# Reading a minibinder's interface with IscR

The target is IscR, a helix-turn-helix transcriptional regulator from Bacillota. Its site combines a helical face rich in lysine and arginine with neighbouring strands and a glycine-rich loop.

Target sequence: MHMKTGVEQSVYALVLLNMLPDKAVLPGEAISQQLGTSVTYFQKLLRKLVTADIITSVPGIKGGFRLKKKPEDIRVYDVYLAVEGQQSLYSSNGILVDLLDLEKEESCCLLSDLMEEAESSWKAVLKRETIASLSEEMCGERFKDKVAALEEWINNKMVI

Starting binder, a 92-residue minibinder: NYYSQLPPEYRQELKYYAKRYQQAEEEGDEELSNEQFERFYNVLVQGAQFYQQQYQQAQQQGDEERMEETLEQMLYMKYMAEYDFDFEEILQ

This is the structural model for those sequences.
């Protein structure tokens, strides 16, 4: 399995939105500029997040985006699904059937159970982490001065 | 929906890019998907800019009816671009 850049950008966009005070929104263009991505590509990501009910859009000249779900209810796995959809790590090609010349009723794949376990373990890691837990880690002592600068940027760009 | 309120030439162009975007997503063609989404989005942005200019001209002329019409079209396109469009609804 491979986590594409759009998932990373979406996760950190949600971390930014989690820093907003109540009722505030961030314009999509402001978020894309801060993340260093193109406005049009980022609008595609935002639409996928809206469709998945992770964020909501507020229309109008003072419009923008904010979290719809609580940050503790947004798993990294939920963001991955919204952006990339269902993915499968492994699909059998029938090599064992050919190797052993198996009959129809003997058909099997020894790797399927192994690869399903690997996939489930990978998903379980992503299901443990939330936007809340990532936000708490980012806002810890390690990045204190950097986060203060980011909070100032948010205050300058947010719309109430 | 806002799509149905747009002039036919805009609706035709948006529908064309929406079809190509949906097809690219189904085929897993990320490059084409991004390109078609960008073209779709830019139609809305450029259309909103066009109607903003028409609104300013109508305002200078004191043409209240044209001001209302152009403002309405500008807001439909801007609102779709920033807030609300549904490809399934457009492709019905």
């Amino acid at each position: 399995m491979h986590m594409k850049t759009g998932v990373e950008q979406s996760v950190y966009a949600l971390v930014l939105l989690n820093m907003l005070p109540d009722k505030a929104v961030l314009p999509g263009e402001a978020i894309s500029q801060q993340l260093g991505t193109s406005v049009t590509y980022f609008q595609k990501l935002l639409r996928k997040l809206v469709t998945a009910d992770i964020i909501t859009s507020v229309p109008g000249i003072k419009g923008g985006f904010r979290l719809k779900k609580k940050p503790e209810d947004i798993r990294v796995y939920d963001v991955y699904l919204a952006v990339e959809g269902q993915q499968s790590l492994y699909s059998s090609n029938g090599i064992l059937v050919d190797l052993l010349d198996l009959e129809k009723e003997e058909s099997c794949c020894l790797l399927s159970d192994l690869m399903e376990e690997a996939e489930s373990s990978w998903k379980a890691v992503l299901k443990r982490e939330t936007i809340a837990s990532l936000s708490e880690e980012m806002c810890g002592e390690r990045f204190k001065d950097k986060v203060a600068a980011l909070e100032e940027w948010i205050n300058n760009k947010m719309v109430i | 929906n806002y799509y149905s309120q747009l002039p036919p030439e805009y609706r035709q162009e948006l529908k064309y890019y929406a079809k190509r975007y949906q097809q690219a997503e189904e085929e897993g063609d990320e490059e084409l998907s991004n390109e078609q989404f960008e073209r779709f989005y830019n139609v809305l942005v450029q259309g909103a800019q066009f109607y903003q200019q028409q609104y300013q001209q109508a305002q200078q002329q004191g043409d209240e009816e044209r001001m209302e019409e152009t403002l309405e079209q500008m807001l439909y396109m801007k609102y779709m671009a920033e807030y609300d469009f549904d490809f399934e609804e457009i492709l019905q």

All structures and binding effects here are computed, not measured. Each variant is built from and compared with the reference, the best design so far. Substitutions are always in the binder.

## Y41E and Y83F

Binder Tyr41 rests on target Val39, Thr40 and Gln43. Binder Tyr83 lies against target Val58 and Pro59, its backbone hydrogen-bonding to Arg47 and Ser57. Would these substitutions be a gain or a loss for binding?

Prediction: A loss. No reliable binding mode emerges. Since phenylalanine keeps its ring, the likelier cost is charged glutamate replacing a packed aromatic, though neither is tested alone.

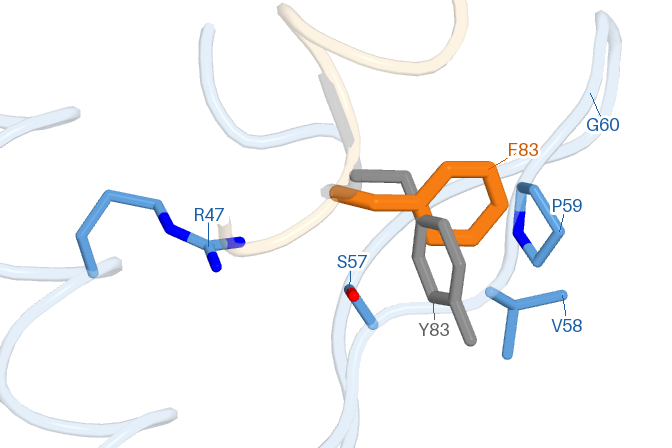
Y83F near target Arg47, Ser57 and Pro59, with the variant laid onto the earlier pose (old side chain gray, new orange, target blue). Dashes in these pictures mark polar contacts in a single prediction; some don't hold up in repeat predictions, and the text doesn't count them.

## F37V and F85L

Binder Phe37 lies against target Gln43 and Lys44, while binder Phe85 meets target Arg47 through packing and a backbone hydrogen bond. Is this pair affinity-enhancing, affinity-reducing or affinity-neutral?

Prediction: Affinity-reducing. The binder's placement becomes uncertain. Valine may be too short to cover the target's long side chains, but two rings go at once.

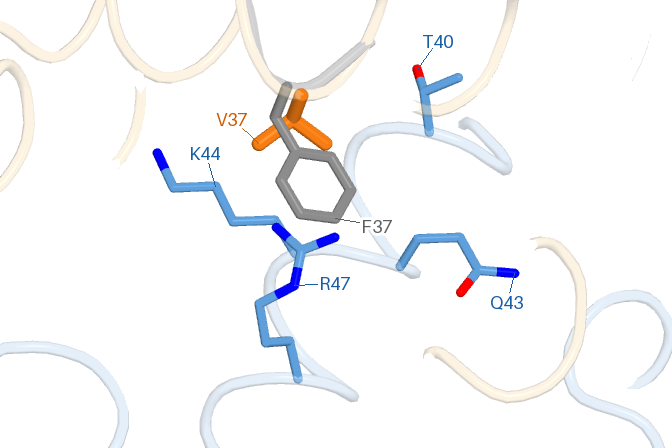
F37V beside target Thr40, Gln43, Lys44 and Arg47.

## Y21D, A81S and Y83S

Binder Tyr21 leans on target Lys44, Ala81 grazes target Gln43, and Tyr83 sits against target Val58 and Pro59. Do these substitutions reduce affinity?

Prediction: Yes, affinity seems to decrease. The complex cannot be modelled with confidence. Small polar groups probably cannot replace the packing of two tyrosines.

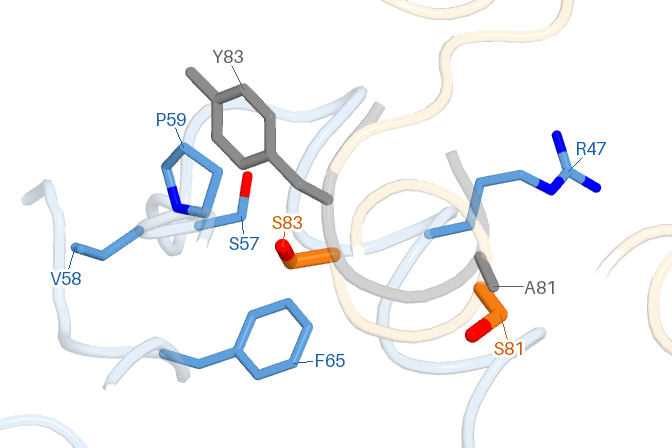
Y83S and A81S near target Arg47, Pro59 and Phe65.

## E25V and E82L

Binder Glu25 forms salt bridges with target Lys44 and Lys48, while Glu82 only brushes target Phe65. Would binding gain or lose?

Prediction: A loss. No dependable arrangement appears. Removing two acids plausibly weakens attraction to this basic site, and valine cannot make salt bridges.

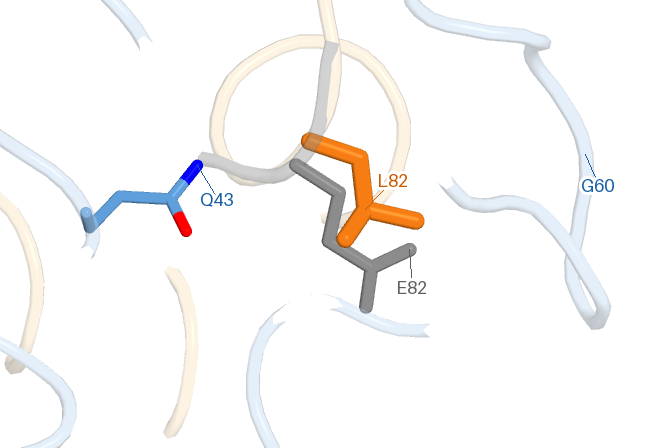
E82L near target Gln43 and Gly60.

## E30N, Y79H and A81T

Binder Glu30 pairs with target Lys4, while Tyr79 and Ala81 skim target Gly60 and Gln43, respectively. How would you categorise their effect on affinity?

Prediction: Affinity-reducing. The docking is again uncertain. Neutral asparagine gives up a charge pair, which may matter, although the other substitutions could contribute.

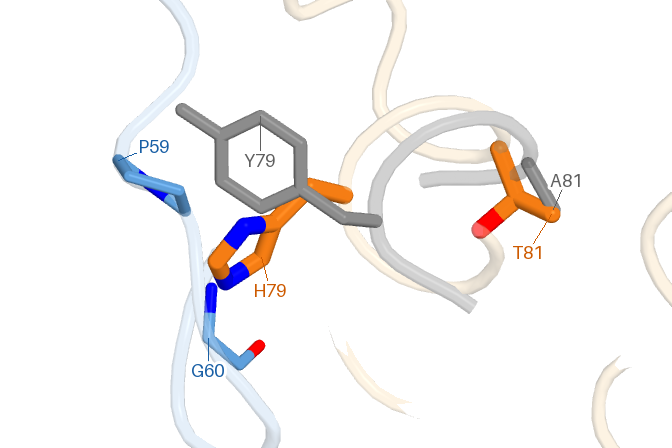
Y79H and A81T near target Pro59 and Gly60.

## D84G and F85L

In the binder's loop, Asp84 scarcely reaches target Arg47, while Phe85 packs against it and bonds to it through the backbone. Does this pair reduce affinity?

Prediction: No, affinity seems to increase greatly. This variant becomes the reference.

Gly84 now makes the backbone hydrogen bond to target Arg47, and Leu85 settles on target Pro59. Binder Tyr83 trades its bond to target Ser57 for one to the Gly60 backbone. Glycine's flexibility may let the loop refit. F85L also appeared in a weaker variant, so its value may depend on its partner.

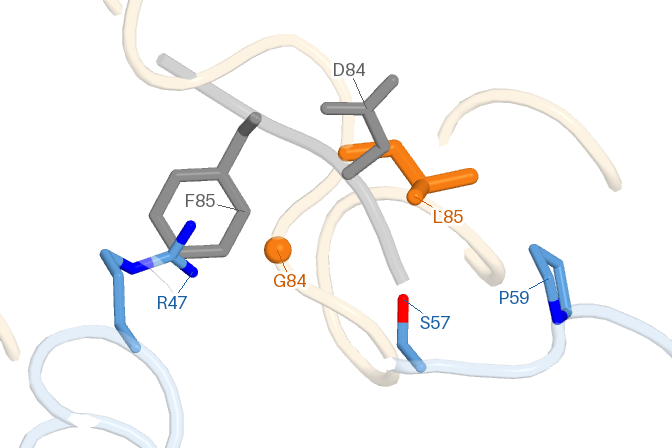
F85L and D84G near target Arg47, Ser57 and Pro59.

## F40Y and Y83F

Binder Phe40 grazes target Arg47. Binder Tyr83 now contacts target Ser57, Pro59, Gly63 and Phe65, and hydrogen-bonds to the Gly60 backbone. Would these hydroxyl changes be a gain or a loss?

Prediction: A gain. Both enter the reference.

Tyr40 makes no lasting target contact. Phe83 packs on target Pro59, Gly60, Gly63 and Phe65, and its backbone bonds to Ser57. This patch may suit a purely nonpolar ring, though F40Y could help indirectly. The result also casts suspicion on Y41E in the first variant.

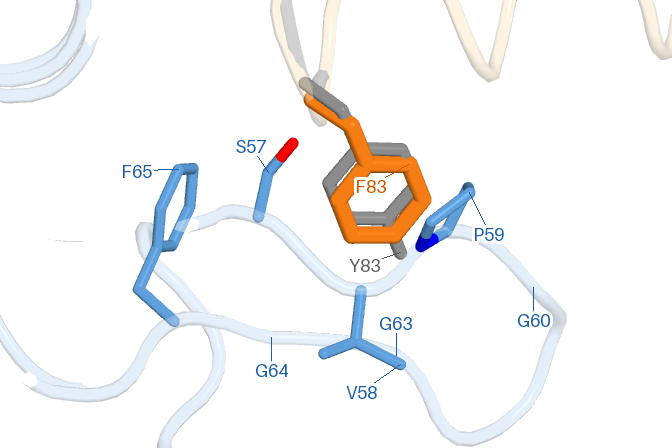
Y83F among target Ser57, Pro59, Gly60, Gly63 and Phe65.

## Y79D

Binder Tyr79 rests against target Gly60. Is aspartate here affinity-enhancing, affinity-reducing or affinity-neutral?

Prediction: Affinity-enhancing. The reference now carries Asp79.

It only brushes target Pro59 and Gly60, while binder Phe83 adds packing on target Ser57. Less bulk may help the neighbouring ring settle, and negative charge may suit the basic site, although no new salt bridge appears.

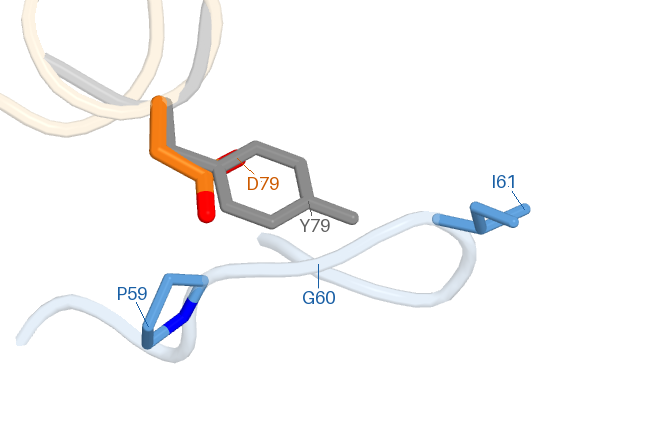
Y79D beside target Pro59, Gly60 and Ile61.

## F87L and E88Q

Binder Phe87 lies on target Arg47, and Glu88 both packs against and hydrogen-bonds to target Thr51. Do these conservative substitutions reduce affinity?

Prediction: Yes, affinity seems to decrease. The reference stands.

Leu87 still meets target Arg47, but Gln88 hardly reaches Thr51. Binder Met80 and Ala81 lose their backbone bonds to the arginine. These losses probably outweigh a new bond from binder Asp79 to the target's Gly60 backbone.

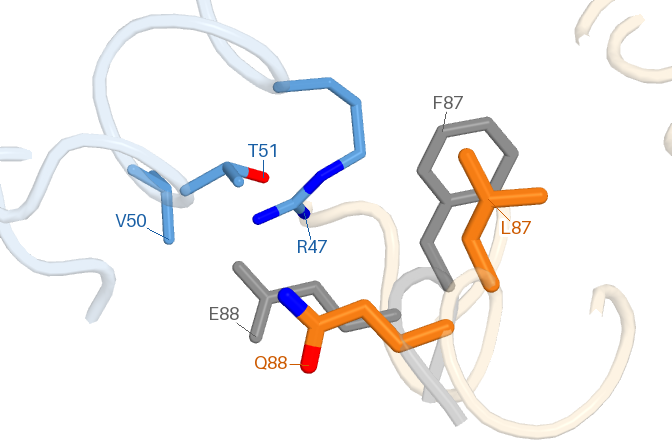
E88Q and F87L near target Arg47, Val50 and Thr51.

## Y41M, F83E and E88D

Binder Tyr41 covers target Thr40 and Gln43, Phe83 nestles among target residues from Ser57 to Phe65, and Glu88 bonds to target Thr51. Would this trio be a gain or a loss?

Prediction: A large loss. No credible complex forms in the model. Burying glutamate in a largely nonpolar patch is probably costly, but all three substitutions disturb contacts.

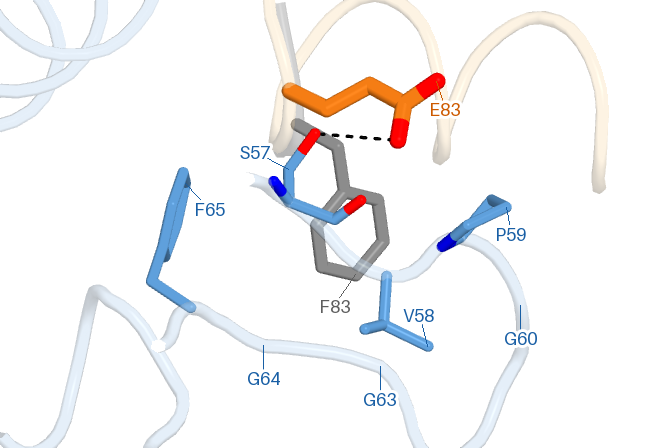
F83E among target Ser57, Val58, Pro59, Gly63 and Phe65.

## F37Q

Binder Phe37 now spans target Thr40, Gln43, Lys44 and Arg47. Does glutamine enhance affinity, reduce it or leave it unchanged?

Prediction: Strongly affinity-reducing. This substitution alone leaves the binding mode unresolved. The carbon portions of those polar side chains appear to need a broad hydrophobic partner, consistent with the earlier result involving valine.

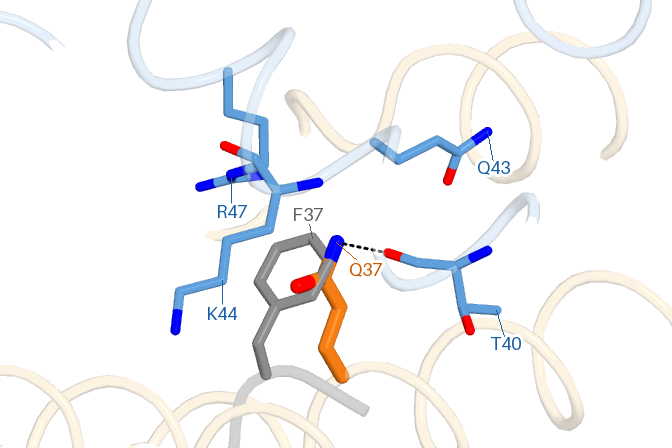
F37Q facing target Thr40, Gln43, Lys44 and Arg47.

## Y3F, E13L and M77F

Binder Tyr3, Glu13 and Met77 have no persistent contact with the target. Does replacing them reduce affinity?

Prediction: No, affinity seems to increase. All three join the reference.

The new residues make no lasting target contact either, so the interface does not explain the gain. Better packing within the binder is one possibility.

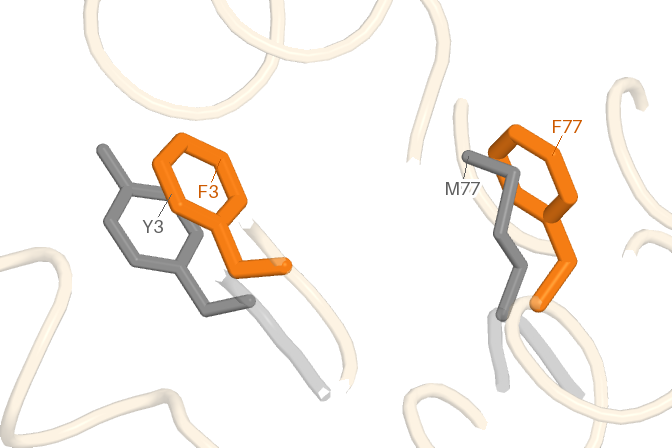
Y3F and M77F, with no target residue close enough to draw.

## N34M and F37Q

Binder Asn34 touches the target's Tyr41 and hydrogen-bonds to its Lys44, while binder Phe37 covers the adjoining helical face. Would this pair be a gain or a loss?

Prediction: A large loss. The binder has no well-defined position. F37Q does this by itself, so methionine offers no rescue and its own effect remains unclear.

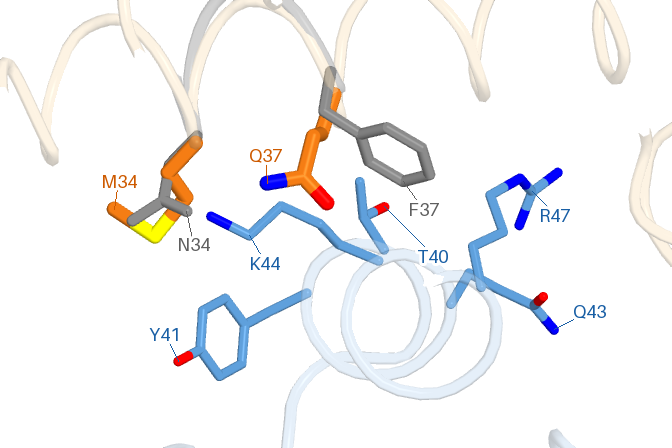
F37Q and N34M near target Tyr41, Gln43, Lys44 and Arg47, with the variant laid onto the earlier pose.

## Y41L

Binder Tyr41 packs against target Thr40 and Gln43. Is leucine affinity-enhancing, affinity-reducing or affinity-neutral?

Prediction: Strongly affinity-reducing. The reference is unchanged.

Leu41 touches the same two residues, so contacts alone cannot explain the drop. Tyrosine's flat ring or hydroxyl may matter, which would also fit the results involving glutamate and methionine here.

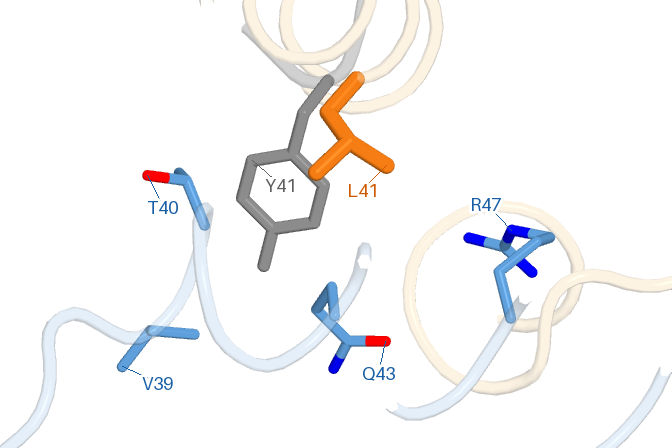
Y41L beside target Val39, Thr40, Gln43 and Arg47.

## L85Q and F87L

Binder Leu85 sits on target Pro59, and Phe87 on target Arg47. Do these substitutions reduce affinity?

Prediction: Yes, affinity seems to decrease sharply. Neither is kept.

Gln85 leaves the proline and bonds through its backbone to target Arg47, which Leu87 now only skims. Binder Asp79 gains contacts with target Pro59 and Gly60, but binder Ala81, Glu82 and Glu88 lose hydrogen bonds to target Arg47, Gln43 and Thr51, respectively. The two hydrophobic side chains probably hold this segment in register.

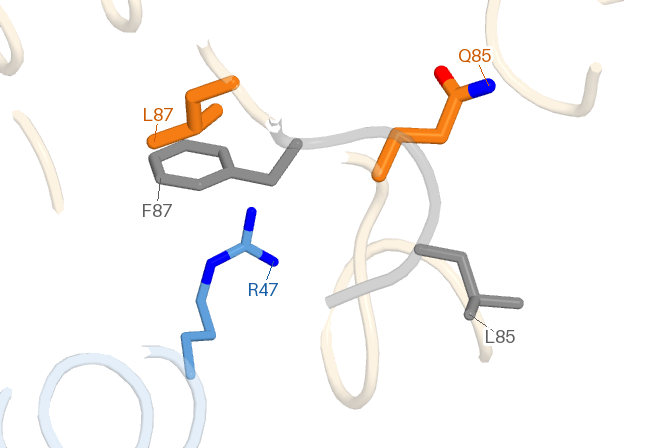
L85Q and F87L near target Arg47, with the old binder laid onto the new pose.

## What IscR wants from a binder

The best design carries Y3F, E13L, F40Y, M77F, Y79D, Y83F, D84G and F85L. It is predicted to bind far better than the start, with a confidently modelled interface.

Final sequence: NYFSQLPPEYRQLLKYYAKRYQQAEEEGDEELSNEQFERYYNVLVQGAQFYQQQYQQAQQQGDEERMEETLEQMLYFKDMAEFGLDFEEILQ

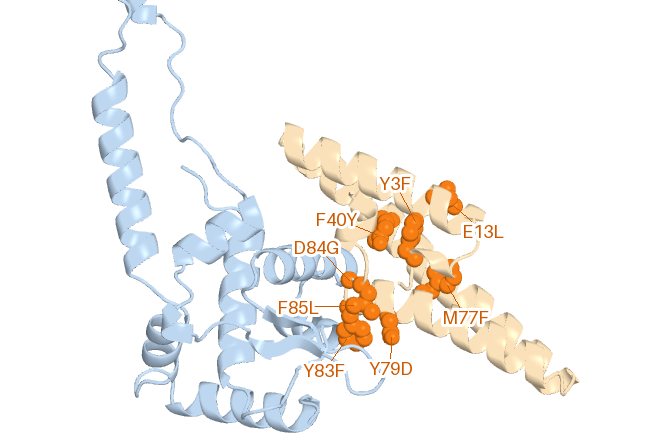
The final complex, with the target pale blue, the binder pale orange and side chains that differ from the start as orange spheres.

The predictions favor aromatic rings on the target's helical face, with the clearest evidence for binder Phe37 and Tyr41. They also favor binder Phe83 against the glycine-rich loop, Leu85 on target Pro59 and Phe87 on target Arg47, although these are tested only in combinations.

Around that packing, they favor keeping binder Glu25 and Glu30 opposite target lysines, Tyr21, Ser33 and Asn34 around target Lys44, and Glu88 at target Thr51. Aspartate suits binder position 79, and glycine at 84 may help the nearby backbone bond to target Arg47.

The changes to avoid, by these predictions, are removing the rings at binder positions 37, 41, 83 or 87, and neutralising the acids that pair with target lysines.